# Fitting a minibinder to a HEAT repeat surface

How does a small protein cover exposed aromatic and aliphatic side chains while also satisfying the charged and polar groups around them? That is the problem at this site on a HEAT repeat domain-containing protein from Thermoflexus sp., where helices run into loops and an acidic tail.

The target sequence: MRPGRKSSCCCRGQLCVPQALPHLRRALKDKDPLVRIAAAGALGALRDPQALPRLRRALKNKDPLVRGAAAEALGQLHDPRALPRLLQALKNEDEFVRRAAAKSIGKLSPPEGQRGEILEDLAAMARSADFPPAEAAFEALWGLLTGETD

The starting binder, 93 residues long: QKKLPIYFIPPDKEAEASEDLKEFIKEFEEALEKDDHKEARKLLFKVFQKFLKKEDGFSFEVKSENSLEISSGKFTITLKVENNEIIITYKVN

Here is the predicted structure of the unmutated complex.
């Protein structure tokens, strides 16, 4: 049994996430888009703040699945510095990217000077006929207006 | 984890509301009685989506950083957040 079974802390041995982070950050630039998608998901789930600049760049990736994974990962980091790129992603040609961007914006804490503009951008999307992105925008509006969290 | 109380102010002219809106009001009050905020959100979006597809004077606006309004000429639903409470008002026009 690994020593981690005695610790109240969950980080031991093969479960140690810090050793994987440099590999995951490099994988965001892999030639294979499936590797880039998986890396974005892992960095978001692990909440790696050092991945922020690379995830922001991945929102401009030519592959929409990479863009969507990056949008989702940025929401998981809870860092409002992602907002400019996520707001741009609300206008993405790909429905999945628009939906992921809306959900992620709802998880961020906008700076006070930008809150009104962000609410208006989400409202415009909620008025669209694109059901999954419109629903995601409505959920984001609810979260931002009320402060409720799941 | 964070959950604010919701106060629903139903319309004083409920009998003049369409059957769809009467059904919404009933389901919405049931969801609030069960303290089911997820169901309440789903019901609000369902009303919103229904009128969006009818295209008959629909309006959806963020009125302030703490409020939004949904209307169609026949009704107005307002959501406001004040003093850590969610106030939802339904008015038949």
């Amino acid at each position: 049994m690994r020593p981690g079974r005695k610790s109240s802390c969950c980080c031991r041995g093969q479960l140690c996430v810090p050793q994987a982070l440099p590999h995951l950050r490099r994988a965001l630039k892999d030639k294979d888009p499936l590797v880039r998608i998986a890396a974005a998901g892992a960095l978001g789930a692990l909440r790696d703040p050092q991945a922020l600049p690379r995830l922001r760049r991945a929102l401009k990736n030519k592959d929409p699945l990479v863009r969507g994974a990056a949008a989702e990962a940025l929401g998981q980091l809870h860092d409002p510095r992602a907002l400019p790129r996520l707001l741009q992603a609300l206008k993405n040609e790909d429905e999945f990217v628009r939906r992921a961007a809306a959900k992620s914006i709802g998880k961020l804490s906008p700076p006070e000077g930008q809150r009104g503009e962000i609410l208006e951008d989400l409202a415009a999307m909620a008025r669209s006929a694109d059901f999954p992105p419109a629903e995601a925008a409505f959920e984001a509006l609810w979260g931002l207006l009320t402060g409720e969290t799941d | 984890q964070k959950k604010l109380p919701i106060y629903f102010i139903p319309p004083d002219k409920e009998a003049e509301a369409s059957e769809d809106l009467k059904e919404f009001i009933k389901e919405f009050e049931e969801a609030l009685e069960k303290d089911d905020h997820k169901e309440a959100r789903k019901l609000l979006f369902k009303v919103f989506q229904k009128f969006l597809k009818k295209e008959d004077g629909f309006s959806f606006e963020v009125k302030s950083e703490n409020s939004l309004e949904i209307s169609s000429g026949k009704f107005t639903i307002t959501l406001k957040v004040e003093n850590n409470e969610i106030i939802i008002t339904y008015k038949v026009n």

Every structure and binding effect here comes from computation, not measurement. Each round makes its replacements in the running best, initially this starting binder. Residues belong to the binder unless marked as the target's.

## The opening loop and the second helix

Q: With leucine 4 to phenylalanine and serine 64 to aspartate, does the variant retain, exceed or fall short of the binding of the running best?

A: It is predicted to retain it, and the starting binder stays. Loop residue Leu4 rests against target Thr146 and hydrogen bonds through its backbone to target Glu148, whereas Phe4 only grazes them. Position 64 is marginal either way. The contacts do not explain why loosening the loop costs nothing evident.

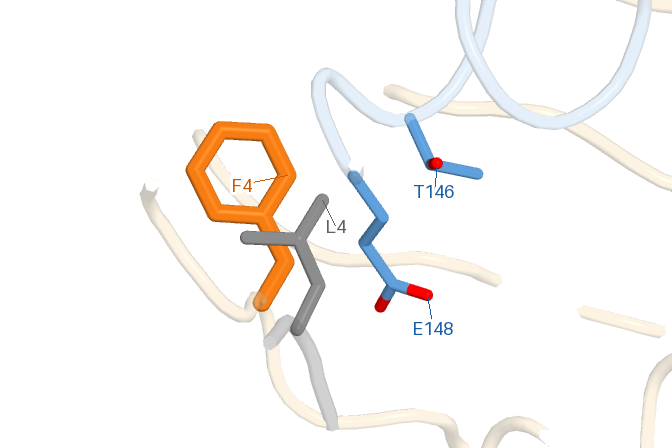
Leucine 4 to phenylalanine near target Thr146 and Glu148, with the old side chain gray, the new one orange and target residues blue. Only one of the repeated predictions is pictured each time, with dashes for its possible hydrogen bonds; the text counts only contacts that most of the models share.

Q: Do leucine 44 to histidine, leucine 52 to proline and glutamate 61 to aspartate compromise recognition of the target?

A: No, predicted recognition is about the same, and nothing is carried forward. In the second helix, His44 lies against target Phe138 and Trp142 as Leu44 does, so a ring can apparently serve here. Pro52 and Asp61 lose touch with target Arg127, suggesting that Leu52 and Glu61 contribute little there.

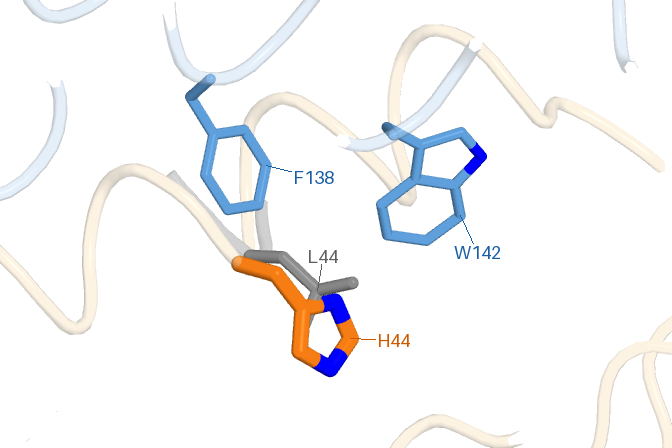
Leucine 44 to histidine beside target Phe138 and Trp142.

Q: Do leucine 52 to glutamine and asparagine 66 to lysine weaken binding?

A: No, they are predicted to strengthen it, and this variant becomes the running best. Gln52 keeps leucine's contact with target Arg127 and adds a hydrogen bond to its backbone, which a hydrocarbon side chain cannot do. Lys66 remains peripheral, but neighbouring Glu65 trades a backbone hydrogen bond for a salt bridge with target Arg115. Either change could account for the gain.

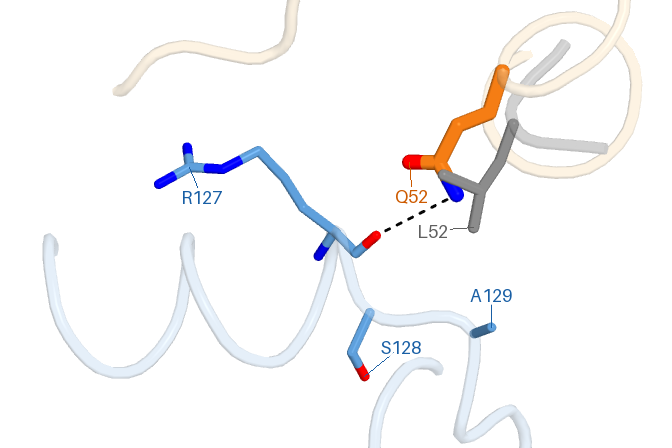
Leucine 52 to glutamine beside target Arg127, Ser128 and Ala129.

## The strands and the rim of the site

Q: With glutamine 1 to glutamate, valine 62 to alanine and serine 64 to methionine, is binding retained, exceeded or reduced?

A: The predicted binding falls short of the running best. Ala62, in the second strand, still meets target Leu119 but offers less nonpolar surface. Glu1 puts a negative charge beside target Asp150, Met64 finds no lasting partner, and Glu65 loses its salt bridge. Poorer packing and charge repulsion are both plausible causes.

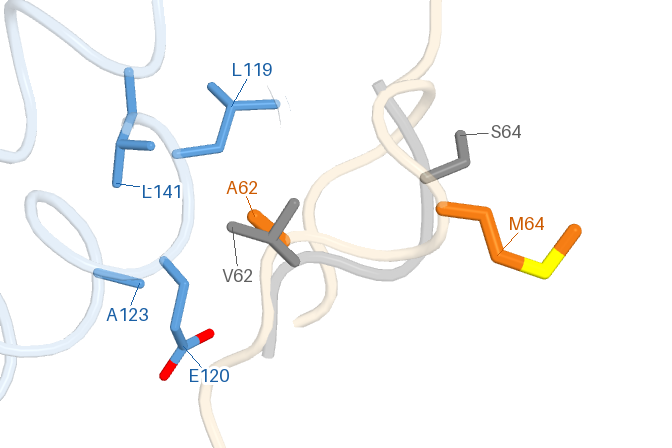
Valine 62 to alanine and serine 64 to methionine near target Leu119, Glu120, Ala123 and Leu141.

Q: Do aspartate 12 to glutamate, glutamine 49 to lysine and serine 59 to glutamate compromise recognition?

A: No, predicted recognition improves, and all three enter the running best. Gln49 leans on target Phe131, whereas Lys49 hydrogen bonds to the backbone of target Ala126, Arg127 and Ser128. A target helix ends here, and such ends expose carbonyl oxygens that suit a positive amino group. Phe48 also gains contact with target Phe138. Positions 12 and 59 stay off the interface, so Lys49 is the likeliest contributor, though it is not tested alone.

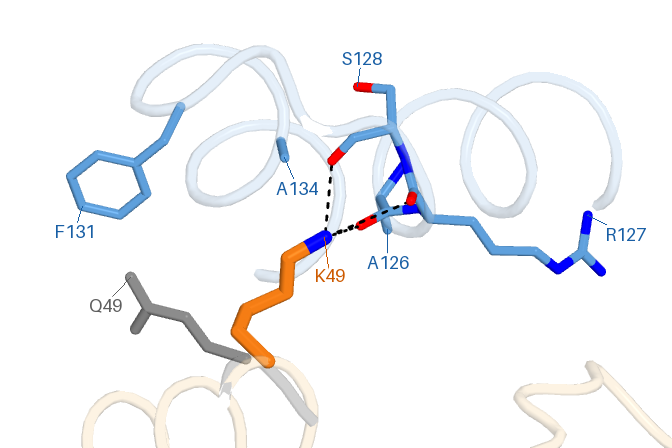
Glutamine 49 to lysine beside target Ala126, Arg127, Ser128 and Phe131.

Q: Do isoleucine 6 to leucine and tyrosine 7 to arginine weaken binding?

A: No, modelled binding looks unaffected, and the running best is kept. In the first strand, Leu6 meets target Trp142 as Ile6 does, consistent with a swap between similar nonpolar side chains. Position 7 has no persistent contact either way. Lys2 loses its backbone-to-backbone hydrogen bond with target Thr149 at no clear cost.

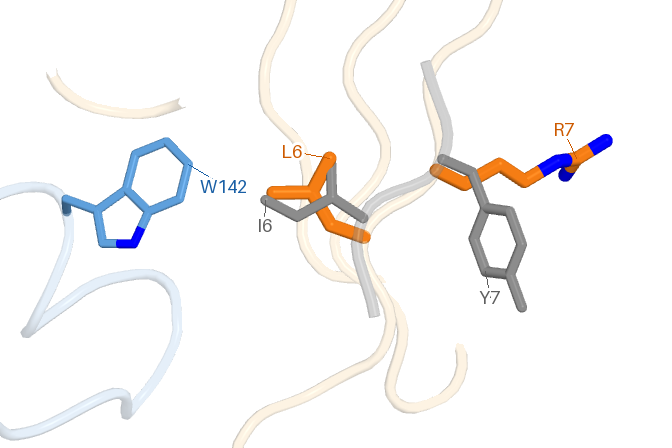
Isoleucine 6 to leucine and tyrosine 7 to arginine, shown with target Trp142.

Q: With glutamate 61 to glutamine and glutamate 65 to lysine, does the variant match, exceed or fall short of the running best?

A: It is expected to match it and is not adopted. Loop residue Glu65 pairs with target Arg115, while Lys65 pairs with target Glu112 and still lies against target Arg115 and Leu119. Either charge seems acceptable because the rim offers a partner for each. Position 61 merely brushes target Arg127 throughout.

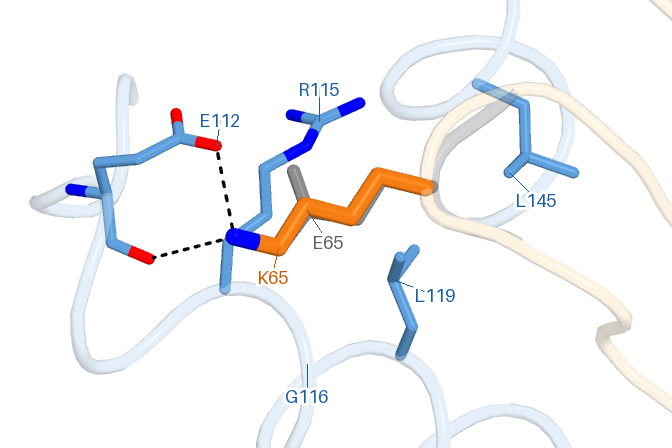
Glutamate 65 to lysine among target Glu112, Arg115 and Leu119.

## The nonpolar centre and its neighbours

Q: Do isoleucine 6 to leucine, arginine 41 to methionine and phenylalanine 60 to leucine compromise recognition?

A: Yes, predicted recognition is compromised, and the variant is set aside. Met41, in the second helix, still meets target Glu139 and Trp142 but cannot form arginine's salt bridge with the glutamate, which Lys38 takes up instead. Leu60, in the second strand, keeps target Ala123, Arg127 and Phe138 but misses target Leu141, which the longer Phe60 reaches. Leu6 was tolerated earlier, so suspicion falls on the other two.

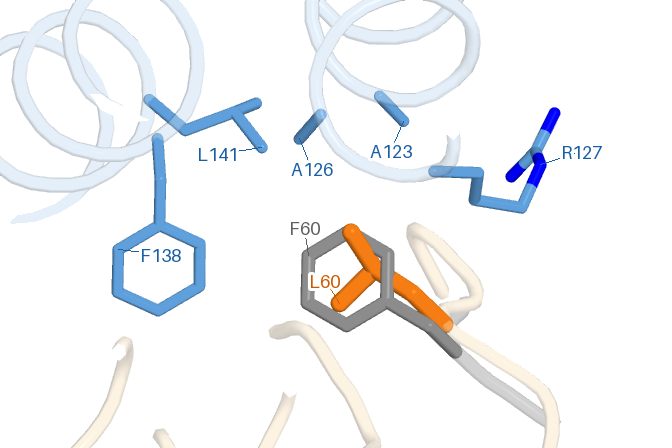
Phenylalanine 60 to leucine among target Ala123, Arg127, Phe138 and Leu141.

Q: Do glutamate 65 to methionine, leucine 68 to isoleucine and isoleucine 86 to leucine weaken binding?

A: Yes, the prediction is weaker, so the running best stands. Uncharged Met65 gives up the salt bridge to target Arg115 and the contact with target Leu119. In the strands, Ile68 adds target Leu141 to its contact with target Leu145, but Leu86 keeps only target Trp142, losing target Thr146 and Glu148. The losses apparently outweigh the added packing.

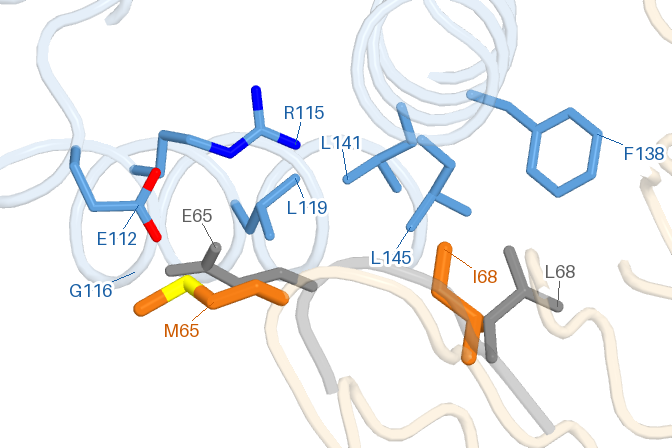
Glutamate 65 to methionine and leucine 68 to isoleucine near target Arg115, Leu119, Leu141 and Leu145.

Q: With serine 67 to asparagine and isoleucine 88 to glutamate, is binding retained, exceeded or reduced?

A: The prediction falls far short, with no reliable placement of the binder, and the pair is dropped. In the running best, Ser67 only skims target Leu145 and Ile88 only skims target Trp142, so these contacts do not explain the size of the loss. One possibility is that Glu88 forces a charge into nonpolar surroundings in the fifth strand, disturbing the fold or the interface.

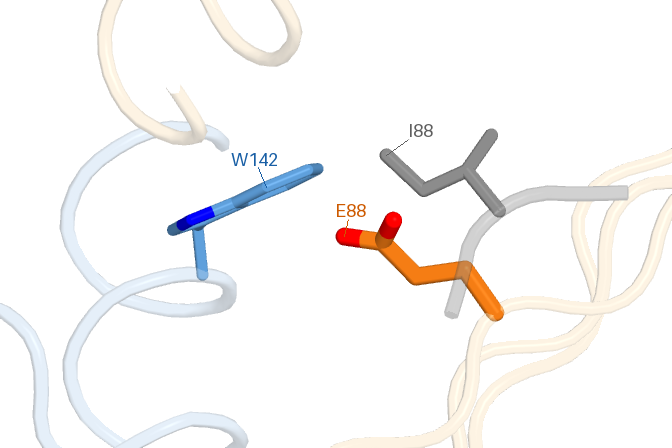
Isoleucine 88 to glutamate near target Trp142.

Q: Do leucine 4 to methionine, lysine 42 to methionine and phenylalanine 60 to leucine compromise recognition?

A: Yes, modelled recognition suffers, and none is kept. Leu60 again misses target Leu141, and Phe48 loses target Phe138. Met4 loosens from target Thr146 and Glu148, while Met42 gives up a faint contact with target Glu135. Similar loosening at position 4 was tolerated in the first round, which points tentatively to Leu60.

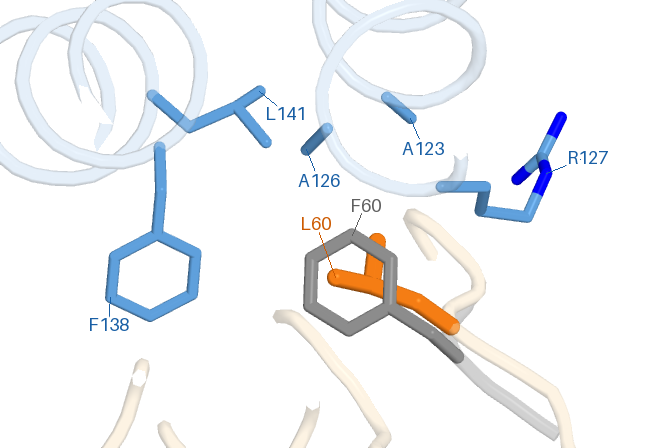
Phenylalanine 60 to leucine, shown with target Ala123, Ala126, Phe138 and Leu141.

## The polar borders and the aromatic side chains beside them

Q: Do histidine 37 to tyrosine and arginine 41 to lysine weaken binding?

A: Yes, computed binding weakens, and the running best holds. Tyr37, in the second helix, loses histidine's hydrogen bond to target Glu148. Lys41 stays against target Trp142 but shifts its salt bridge from target Glu139 to Glu148, and Lys2 and Leu4 lose their hydrogen bonds to the target's tail. Keeping a positive charge does not preserve the arrangement; arginine's reach and flat end group may matter too.

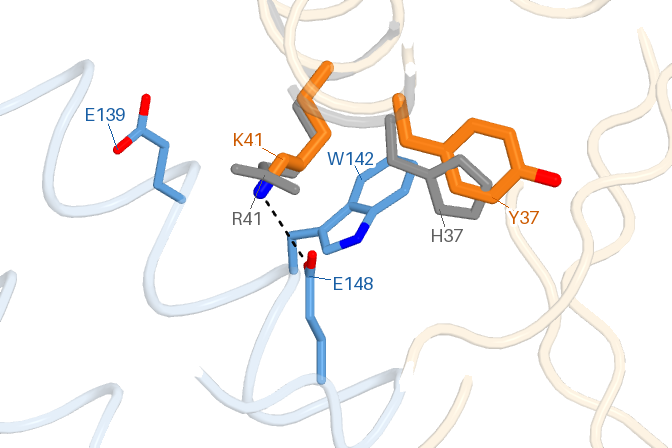
Arginine 41 to lysine and histidine 37 to tyrosine near target Glu139, Trp142 and Glu148.

Q: With arginine 41 to tyrosine and lysine 49 to aspartate, does the variant retain, exceed or fall short of the binding of the running best?

A: It is predicted to fall far short and is discarded. Tyr41 still contacts target Trp142, but a neutral hydrogen bond replaces the salt bridge with target Glu139. Asp49 loses the bonds to the target's helix end, as expected for a short, negative side chain facing carbonyl oxygens. Weakening two separate polar anchors may explain so large a drop.

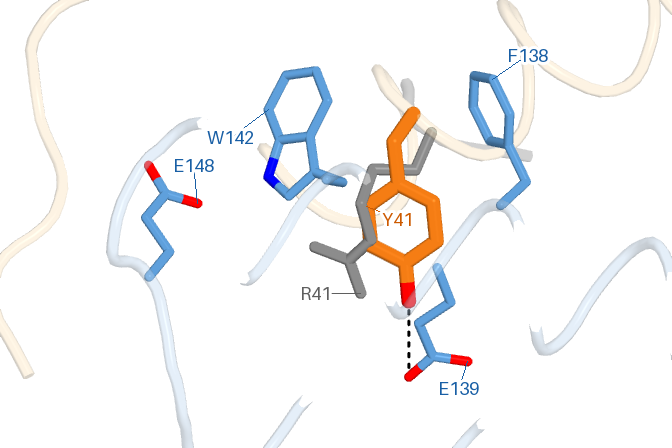
Arginine 41 to tyrosine among target Phe138, Glu139, Trp142 and Glu148.

Q: Do lysine 3 to glycine, histidine 37 to arginine and phenylalanine 60 to leucine compromise recognition?

A: Yes, predicted recognition declines, leaving the running best in place. Arg37 turns histidine's hydrogen bond with target Glu148 into a salt bridge, and Arg41 pairs with that glutamate too. Yet Leu60 again misses target Leu141, and Lys2 and Leu4, flanking the flexible Gly3, lose their hydrogen bonds to the target's tail. Added salt bridges do not guarantee a better prediction.

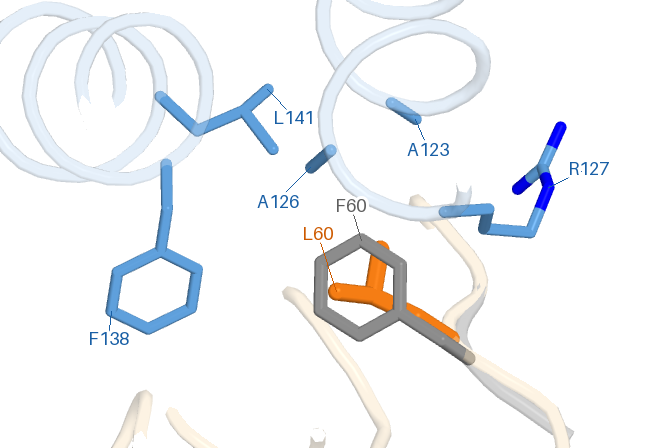
Phenylalanine 60 to leucine near target Ala123, Arg127, Phe138 and Leu141.

Q: Do phenylalanine 60 to serine and glutamate 65 to lysine weaken binding?

A: Yes, they are predicted to, and neither is carried forward. Ser60 hydrogen bonds to target Arg127 but surrenders the ring's packing against target Ala123, Arg127, Phe138 and Leu141. Lys65 again switches its salt bridge to target Glu112. Since Lys65 was tolerated earlier, the missing ring is the likelier cause.

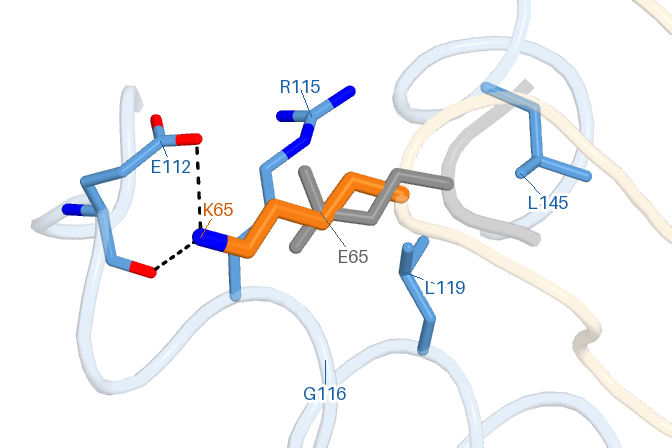
Glutamate 65 to lysine near target Glu112, Arg115, Gly116 and Leu119.

Q: With lysine 49 to glutamine, glutamine 52 to leucine and glutamate 65 to lysine, is binding retained, exceeded or reduced?

A: The modelled binding falls short, and the running best remains. Positions 49 and 52 revert to their starting residues and lose their hydrogen bonds to the target's helix end. Gln49 returns to target Phe131, and Leu52 makes only glancing contacts. Lys65 behaves as it did when tolerated, which supports a role for Lys49 and Gln52 without separating them.

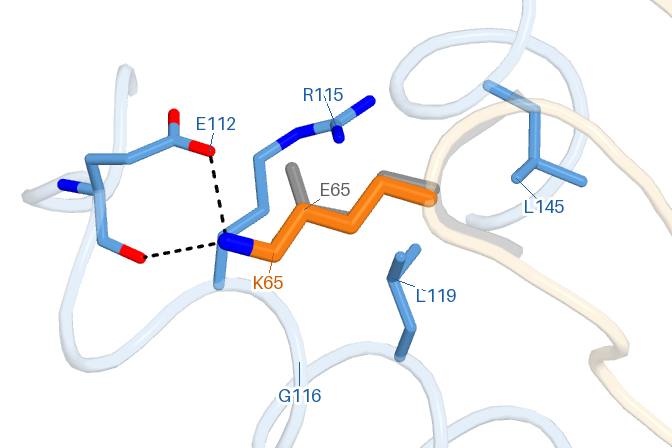
Glutamate 65 to lysine, shown with target Glu112, Arg115, Leu119 and Leu145.

Q: Do arginine 41 to aspartate and phenylalanine 48 to glutamine compromise recognition?

A: Yes, predicted recognition is severely compromised, no trustworthy bound arrangement emerges, and the variant is dropped. Asp41 would put a negative charge where arginine pairs with target Glu139. Gln48 removes the ring that the second helix lays against target Ala126, Arg127 and Phe138. Repulsion and lost packing may both contribute, though neither can be observed without a reliable complex.

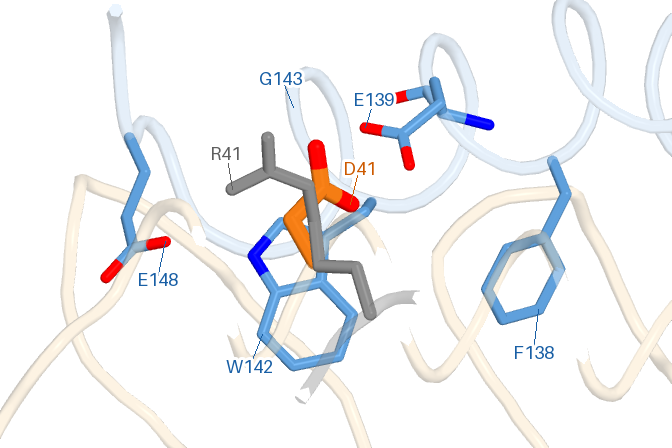
Arginine 41 to aspartate, with the variant laid onto the earlier design's pose, near target Glu139, Trp142 and Glu148.

## The whole interface

The best design overall comes from the fifth round and carries Glu12, Lys49, Gln52, Glu59 and Lys66. It is predicted to bind better than the starting binder, and its interface is modelled with confidence.

Its sequence: QKKLPIYFIPPEKEAEASEDLKEFIKEFEEALEKDDHKEARKLLFKVFKKFQKKEDGFEFEVKSEKSLEISSGKFTITLKVENNEIIITYKVN

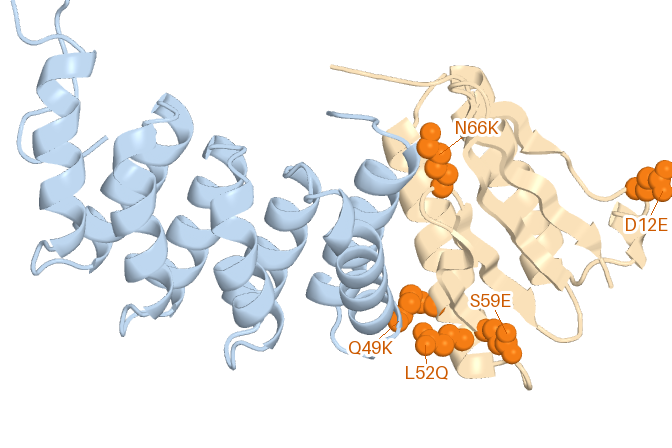
The whole final complex, with the target pale blue, the binder pale orange and the side chains that differ from the start as orange spheres.

What does this target want? Since replacements always come in groups, preferences at single positions remain inferences. In the centre, the predictions favor nonpolar cover: Phe60 reaching target Leu141, Phe45 and Phe48 against target Phe138, Val62 at target Leu119, Leu68 at target Leu145, and Ile6, Leu79 and Ile86 around target Trp142.

At the borders, they favor hydrogen bond donors, Lys49 and Gln52, for the backbone at the target's helix end, with Arg41 facing target Glu139 and His37 facing target Glu148. Position 65 accepts either glutamate or lysine, and the binder's opening loop lies along the target's tail.

The predictions disfavor shrinking Phe60, replacing Arg41 even with lysine, and removing the charge at position 65. The largest computed losses come in variants that put an acidic side chain at position 41, 49 or 88.